# An antibody Fv against 50S ribosomal protein L7: interface review

The binder covers a surface where a loop runs into a short, largely hydrophobic strand, with a helix alongside and charged side chains around the rim. The target is listed as 50S ribosomal protein L7 from an unclassified bacterium, and the sequence may be one domain of it. Nothing here has been made or tested; structures and outcomes alike are computed.

Target sequence: MSEVDNQKLLALLGLARRAGKLALGFSAVEQLVRKPGRTMVIAASDMGAAQKSKVQRFENLAGLVDDALTGRQMAAAFGREKLVIAGVNDPGFVKGIKKLLDAPSGGA

Starting design: VH: EVQLQESGAELMKPGASVKISCKATGYRFHVWYMEWIKQRPGHSLEWIGEILAVNGRAYYNEKVKGKVTFTADASSNTAYMQLSSLTSEDSAVYYCARGLGDYGYWGQGTTLTVSS VL: DIELTQSPATLSVTPGDSVSLSCRASQSVSTYLHWYQQKSHESPRLLIKYASTRMSGIPSRFSGSGSGTDFTLSINSVETEDFGVYFCQQDKNNRYTFGGGTKLDIK

The predicted pose of the binder on its target:
């Protein structure tokens, strides 16, 4: 997982937020995973054990990315004092994240 | 490139148990579901279930409850499907596939023959 | 479970013919419907995802259409490499199901 890939992931999450499609924080993500469709969840790599236990209980995930961004990186990107989890269920943004994770080297 | 390599063909007796493996390369194994699909000769594809390796969460088709157990080993990028109490109804090709609803990558299939 | 009914069960055609394969769902799957091709002794191959999005590398003679409960895979000017079995599959509710398949045979 390269620094460039983390920047691309943050940029894509920023676009999702501007489009009104990004859930930020546990309460919003928990609400999102209960909706129809599959949710892509981004969890901070340095998340605490109790928080990890909550994430492990989520259903209907499109995927779970837990090794890309720290809580500090997520909080800074979205103007929060603390942020350890984000989610999106919009098919276009989910597809974009999957493609980013799937393209380890520049892709063709 | 994404590749899914399954273990070799199995010839088993009724009542036995078997464990089929699917080794993944070319992508981030632990953040994707591994899907398992059954196909009996001349029949359609049947979804057996899936496992998400990062949290070990598995979901099974109700038709296979008690028959199938999924596990995953993130250190070796390998998913496993164990079938127990084998009968002739379990004779089939078993595929692993990567996907979240659409299956773009498939293993080569593992042929299981249960001979009475 | 959402049942998918494919028709016809078998199509016998001459290369160059154009065909349409039907997949009908027992309840709406919106556009969460995918199409696969399986040739003899091979793994399935994803052709079309989300009803109409052709996968990279799939010839343009393949196209998909439909939403809700009625879906169609169209093959313009069938080629000899197209013979095999075609399956539809839904992912609306995370309890994925496949249709019974349509076998495309040479006449």
């Amino acid at each position: 997982m390269s620094e460039v890939d983390n920047q691309k992931l943050l940029a894509l999450l920023g676009l999702a937020r501007r489009a009104g499609k990004l859930a930020l924080g546990f309460s919003a993500v928990e609400q999102l995973v209960r909706k129809p469709g599959r949710t892509m969840v981004i969890a901070a790599s340095d998340m605490g054990a109790a928080q990890k236990s909550k994430v492990q209980r989520f259903e209907n995930l499109a995927g779970l990315v837990d090794d890309a961004l720290t809580g500090r990186q997520m909080a800074a990107a979205f103007g929060r004092e603390k942020l350890v989890i984000a989610g999106v269920n919009d098919p276009g943004f989910v597809k974009g994240i999957k493609k980013l994770l799937d393209a380890p080297s520049g892709g063709a | 490139e994404v590749q899914l390599q399954e273990s070799g063909a199995e010839l088993m007796k009724p009542g036995a148990s078997v464990k089929i493996s699917c080794k993944a390369t070319g992508y981030r194994f632990h953040v994707w579901y591994m899907e398992w699909i059954k196909q009996r000769p001349g029949h359609s594809l049947e979804w057996i279930g899936e496992i998400l390796a990062v949290n070990g969460r598995a979901y099974y088709n109700e038709k296979v409850k008690g028959k199938v157990t999924f596990t995953a080993d993130a250190s070796s990028n390998t998913a496993y499907m164990q079938l127990s109490s084998l009968t002739s109804e379990d004779s089939a090709v078993y595929y692993c596939a990567r996907g979240l609803g659409d299956y773009g990558y498939w293993g080569q299939g593992t042929t299981l023959t249960v001979s009475s | 479970d959402i049942e998918l009914t494919q028709s016809p069960a078998t199509l016998s055609v001459t290369p160059g013919d154009s065909v349409s394969l039907s997949c009908r769902a027992s309840q709406s799957v919106s556009t969460y419907l995918h199409w696969y091709q399986q040739k003899s002794h091979e793994s399935p191959r994803l052709l079309i995802k989300y009803a109409s999005t052709r996968m990279s590398g799939i010839p343009s003679r393949f196209s998909g259409s439909g939403s809700g409960t009625d879906f169609t895979l169209s093959i313009n000017s069938v080629e000899t490499e197209d013979f095999g079995v075609y399956f539809c599959q839904q992912d609306k509710n995370n309890r994925y199901t496949f249709g019974g398949g349509t076998k495309l045979d040479i006449k």

Numbering is sequential along each chain, with no antibody scheme applied. Binder residues carry VH or VL, and all others belong to the target. Each round is built on and compared with the reference, the best design so far.

At the start, VH V31, VH L52 and VH V54 cover the hydrophobic L61 and L64. Salt bridges surround them: VH R28 with D67, VH E50 with R38, VH R57 with E59 and VH R98 with D102.

## CDR-H1 and CDR-H2 along the loop and strand

Round 1 pairs VH G26H with VH H30F, and the predicted outcome for engagement is a loss. In the reference, VH G26 grazes P104 and VH H30 hydrogen-bonds to D67. Phenylalanine cannot make that bond, and replacing glycine may restrict the loop, but the variant has no reliable pose in which to check either idea.

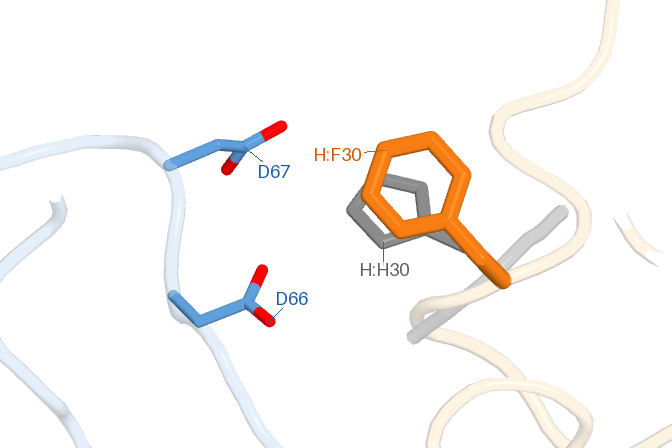
VH H30F beside D66 and D67, with the old side chain gray, the new one orange and target residues blue. Only one of the repeated predictions is pictured each time, with dashes for its possible hydrogen bonds; the description keeps to bonds found in a majority of the models.

With VH V54F in round 2, the binder is predicted to grip the target better. Valine touches only L64, whereas the ring also reaches V55 and Q56, plausibly burying more surface. Elsewhere, VH N55 gains a hydrogen bond to the F58 backbone and VH R28 settles against D67. This variant becomes the reference.

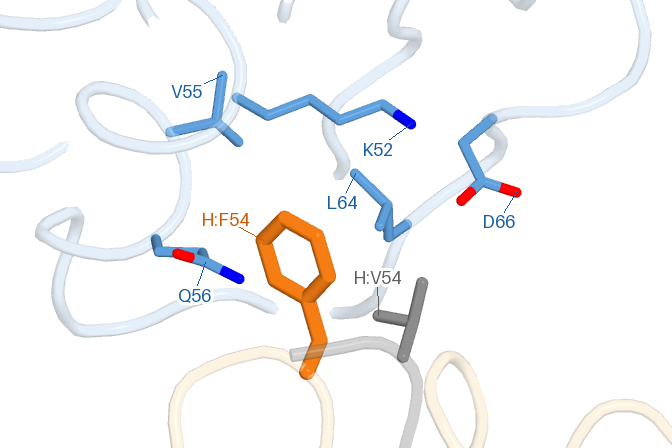
VH V54F among K52, V55, Q56, L64 and D66.

When VH H30L and VH L52I are applied in round 3, modelled contact with the target weakens sharply. VH H30 now hydrogen-bonds to D66 in the reference, and VH L52 rests on L61. The variant cannot be placed with confidence, and this round alone cannot say which change is responsible.

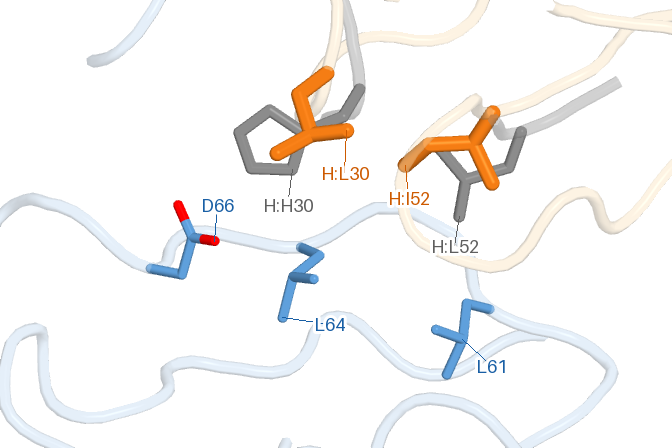
VH H30L and VH L52I with L61, L64 and D66.

Round 4 takes VH L52I alone, and predicted binding strength is far lower than for the reference. Again no dependable pose emerges. Isoleucine matches leucine in size but branches nearer the backbone, which may spoil the fit against L61 or the shape of CDR-H2. This change could by itself account for round 3.

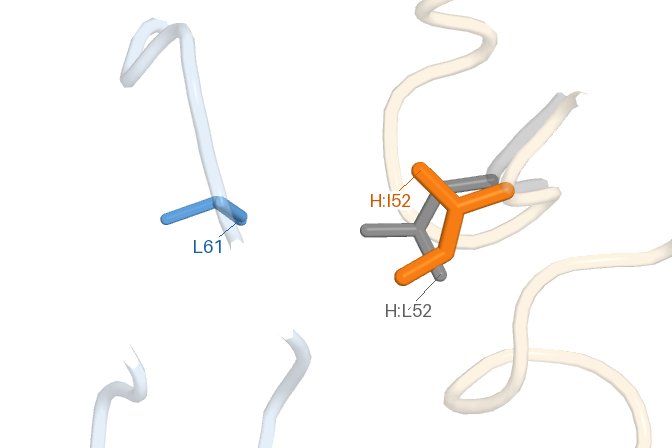
VH L52I next to L61.

Round 5 combines VH F54A and VH R57K, and the verdict is better predicted binding. Alanine keeps L64 but gives up V55 and Q56. Lysine keeps the packing and salt bridge with E59 but loses arginine's hydrogen bonds to the backbone of target R57 and F58. VH R28 picks up M1. These mostly reduced contacts do not explain the gain, and neither change can take sole credit. Both enter the reference.

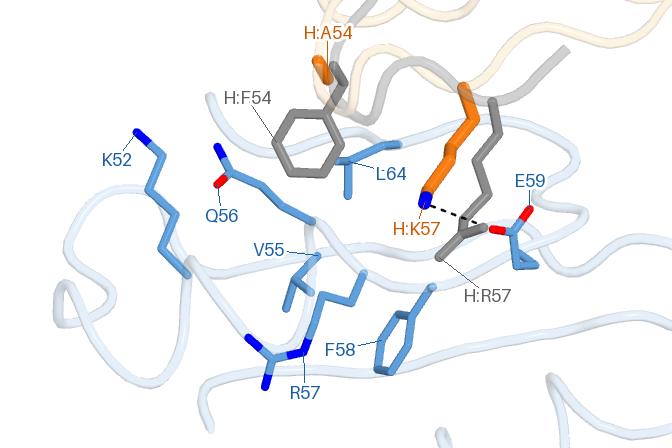
VH F54A and VH R57K with target V55, Q56, R57, F58, E59 and L64.

## The VL contacts with the helix, and the neighbouring VH loops

Round 6 brings VL D91N and VL Y96I, and all told the variant is expected to bind more weakly. VL D91 holds K95 through a salt bridge and a backbone hydrogen bond, while VL Y96 only brushes R38. Neither replacement keeps a lasting contact. Losing the charge opposite K95 is a likely cause, though it is not isolated here.

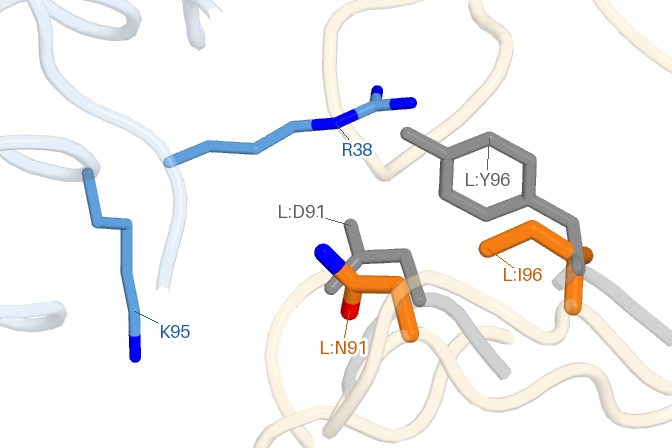
VL D91N and VL Y96I with R38 and K95.

Round 7 repeats VH H30L with VH L52I on the current reference, and the computed outcome is a large loss. The original residues still meet D66 and L61 respectively, and the variant again lacks a trustworthy pose. The nearby changes from round 5 evidently do not make this pair tolerable.

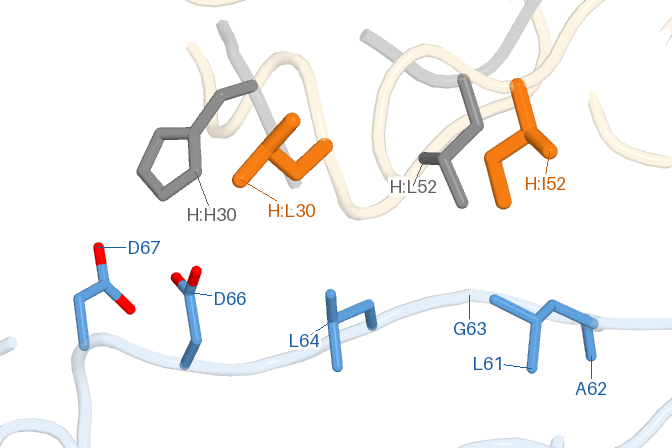
VH H30L and VH L52I along L61, A62, G63, L64, D66 and D67.

With VH A54T and the framework change VL K49Y in round 8, the modelled grip is worse. Threonine sits on L64 as alanine does. VL K49 scarcely reaches target D102, whereas the tyrosine lies against K95 and hydrogen-bonds to it. The binder also shifts: VH R28 gains L101, VH W32 gains A62 and VH H30 trades D66 for D67. Meanwhile VH Y33 loses its bond to the L61 backbone and VH K57 its packing on E59. The new contacts may not repay this loosening along the target loop.

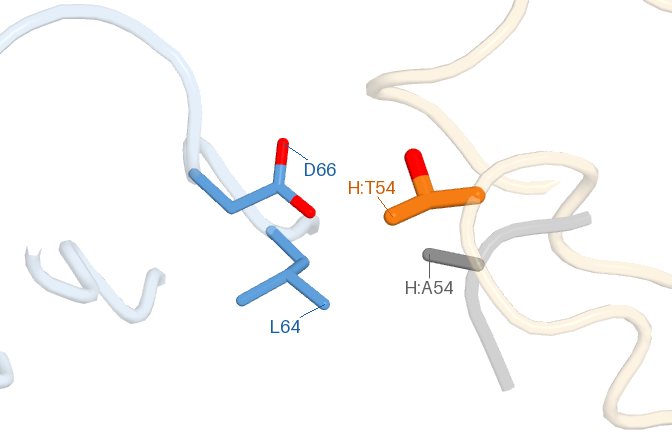
VH A54T beside L64 and D66.

When round 9 applies VL Y50R and VL D91S, contact is predicted to weaken greatly. In the reference, VL Y50 leans on K95 and VL D91 pairs with its charge. The variant's placement is uncertain, but removing an acid and adding a base near a lysine would be expected to turn attraction into repulsion.

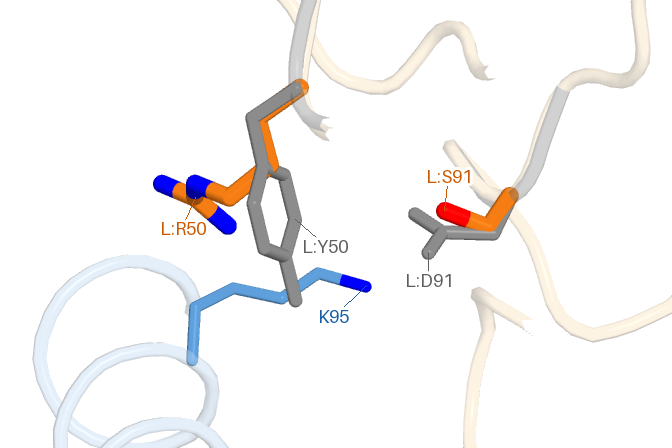
VL Y50R and VL D91S near K95, with the variant laid onto the reference pose.

In round 10, computed binding strength for VL D91R is far below that of the reference. Both the salt bridge and the backbone hydrogen bond to K95 disappear, and arginine finds no stable partner on the target. This single change supports the reading of rounds 6 and 9 that the position suits an acid.

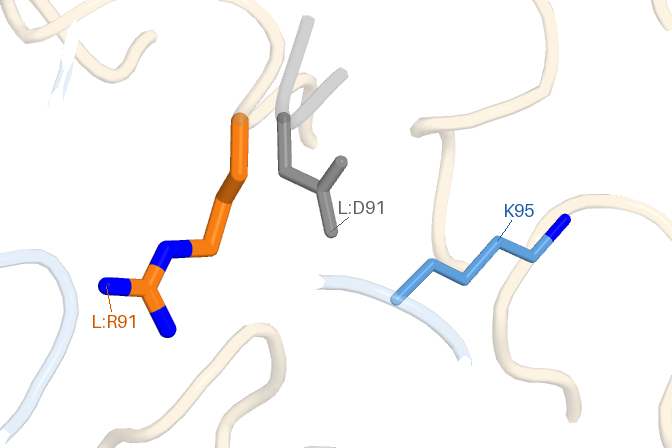
VL D91R with K95.

Round 11 tries VH N55Q with VL Y96W, and the upshot is much worse predicted binding. Glutamine keeps asparagine's contacts with Q56 and F58 and adds hydrogen bonds to the V55 and Q56 backbone. Tryptophan loses tyrosine's faint touch on R38. The pose moves, bringing VH R28 to L101, VH H30 to D67 and VH W32 to G63. However, VH L100 leaves K98, VL Y32 leaves K95 and the VL D91 salt bridge breaks. Extra hydrogen bonds on one side seem a poor exchange for this hold on the helix.

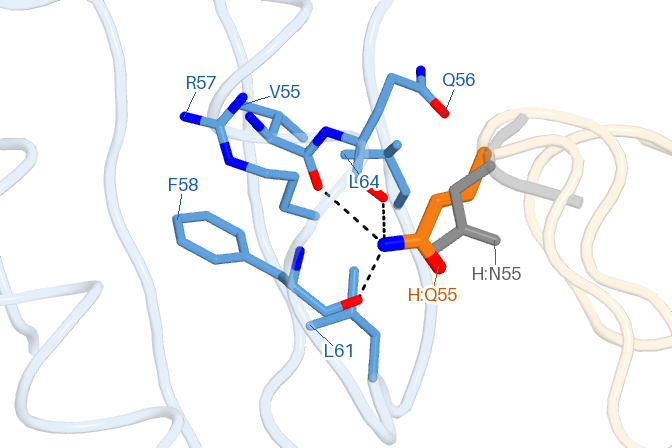
VH N55Q with target V55, Q56, R57, F58, L61 and L64.

## CDR-H1 between strand and helix

Round 12 makes VH V31L and VH D102N, and on balance the variant is predicted to bind more weakly. The longer side chain at VH 31 moves its contact from L64 to V65. VH D102 lies near target D102, so neutralising it might ease repulsion, although the asparagine makes no persistent contact. The contacts leave this loss unexplained.

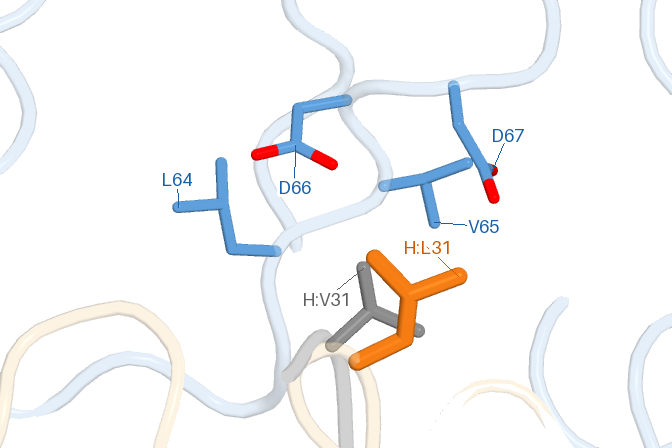
VH V31L beside L64, V65, D66 and D67.

In round 13, the predicted outcome of VH R28P with VL Y50R is a large loss. VH R28 lies against M1 and D67 and forms a salt bridge with the latter, while VL Y50 meets K95. No convincing pose is found for the variant. Proline removes a charge and constrains the backbone, and the new arginine may repel K95, so either could be responsible.

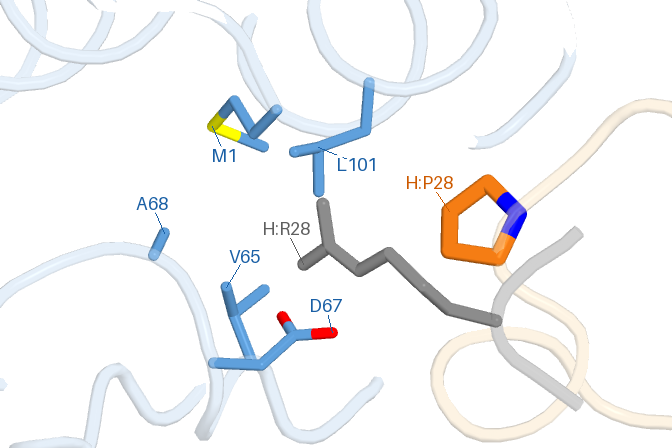
VH R28P with M1, V65, D67, A68 and L101.

With VH V31F and VL Y32R in round 14, the binder is expected to grip far worse. Phenylalanine extends valine's contact with L64 to V65, D67 and L101, and VH W32 gains target D102. Arginine, however, loses tyrosine's contact with K95, and the VL D91 salt bridge goes too. Disruption around K95 plausibly outweighs the added packing, though the ring could also be too bulky.

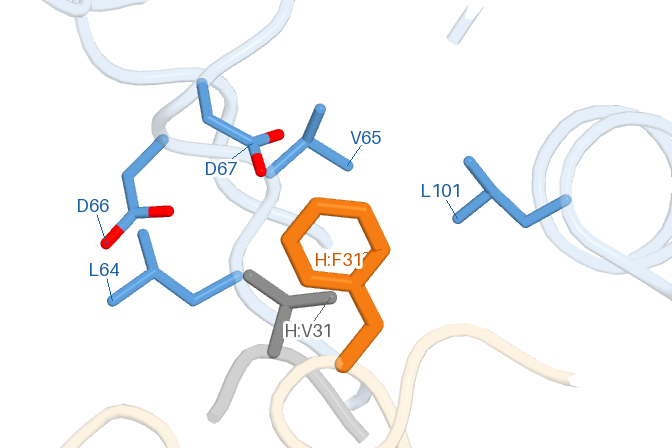
VH V31F among L64, V65, D66, D67 and L101.

When VH H30L and VH Y103T are applied in round 15, contact is predicted to strengthen greatly. Leucine gives up histidine's bond to D66 and lies against L64, with a hydrogen bond between their backbones. VH Y103 has no regular target contact, and the threonine only skims target D102. As the pose shifts, VH R28 and VH V31 reach L101 and VH W32 reaches target D102. VH N55 leaves Q56, and VH Y59 loses its hydrogen bonds to E59 and the N60 backbone.

Hydrophobic cover for L64 and closer packing on the helix may explain the gain, but neither change is tested alone. Both enter the reference. The result also points further to VH L52I as the problem in rounds 3 and 7.

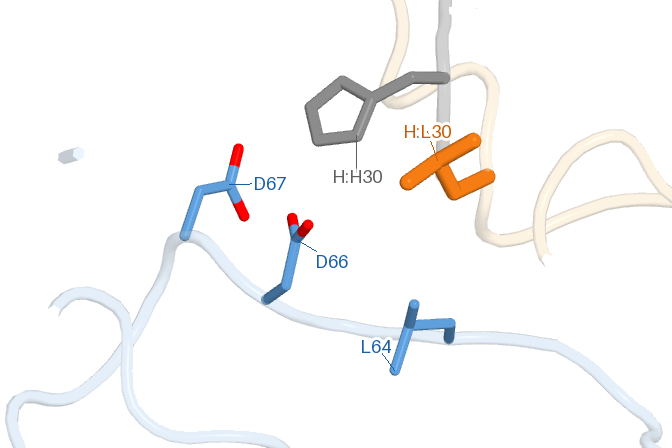
VH H30L with L64, D66 and D67.

In round 16, predicted binding strength for VH V31M with VH E50Y is far lower than for the reference. There, VH V31 fits against V65 and L101, and VH E50 pairs with R38. The variant yields no reliable pose. Tyrosine cannot keep the salt bridge and both changes add bulk, so lost charge and crowding are each plausible.

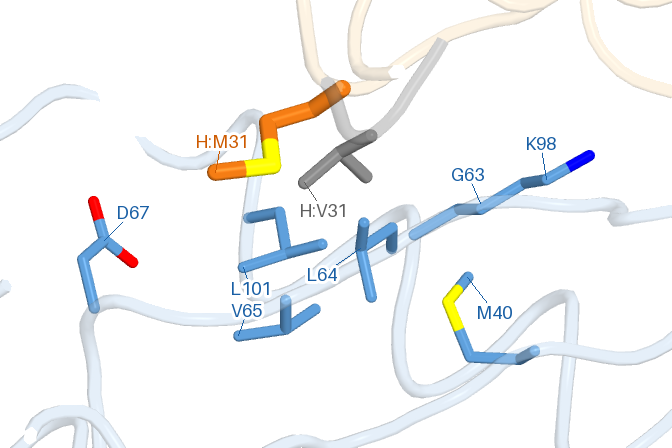
VH V31M with M40, G63, L64, V65, D67, K98 and L101.

## The interface as a whole

The best design is that of round 15. It carries VH H30L, VH V54A, VH R57K and VH Y103T, with VL unchanged. It is predicted to bind far better than the start, and its interface is modelled with confidence.

Final design: VH: EVQLQESGAELMKPGASVKISCKATGYRFLVWYMEWIKQRPGHSLEWIGEILAANGKAYYNEKVKGKVTFTADASSNTAYMQLSSLTSEDSAVYYCARGLGDTGYWGQGTTLTVSS VL: DIELTQSPATLSVTPGDSVSLSCRASQSVSTYLHWYQQKSHESPRLLIKYASTRMSGIPSRFSGSGSGTDFTLSINSVETEDFGVYFCQQDKNNRYTFGGGTKLDIK

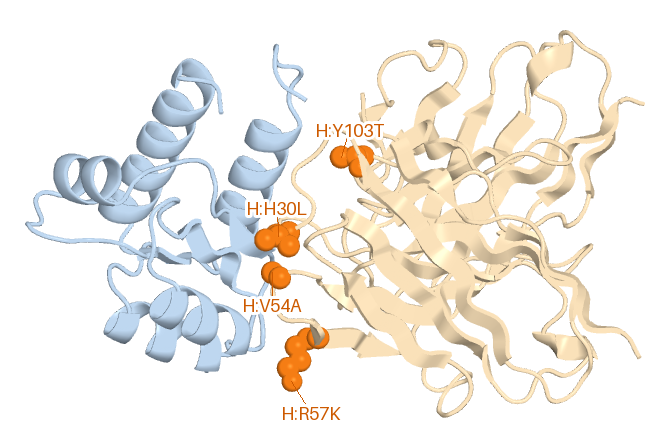
The final complex, with the target pale blue, the binder pale orange and side chains that differ from the start as orange spheres.

At the centre, the predictions favor hydrophobic side chains over L61, L64, V65 and L101. That means leucine at VH 52, where even isoleucine costs heavily, and leucine at VH 30, accompanied by threonine at VH 103. Valine is the safest choice at VH 31, although larger residues are only tried in pairs. VH 54 has no simple size rule, since phenylalanine and alanine both appear in improved designs. The aromatic VH W32 and VH Y33 engage the helix and loop respectively.

At the rim, they favor complementary charge: bases at VH 28, VH 57 and VH 98 facing target D67, E59 and D102, and acids at VH 50 and VL 91 facing R38 and K95. They disfavor removing the acid at VL 91, placing arginine around K95, and adding local contacts at the expense of the hold on the loop or helix.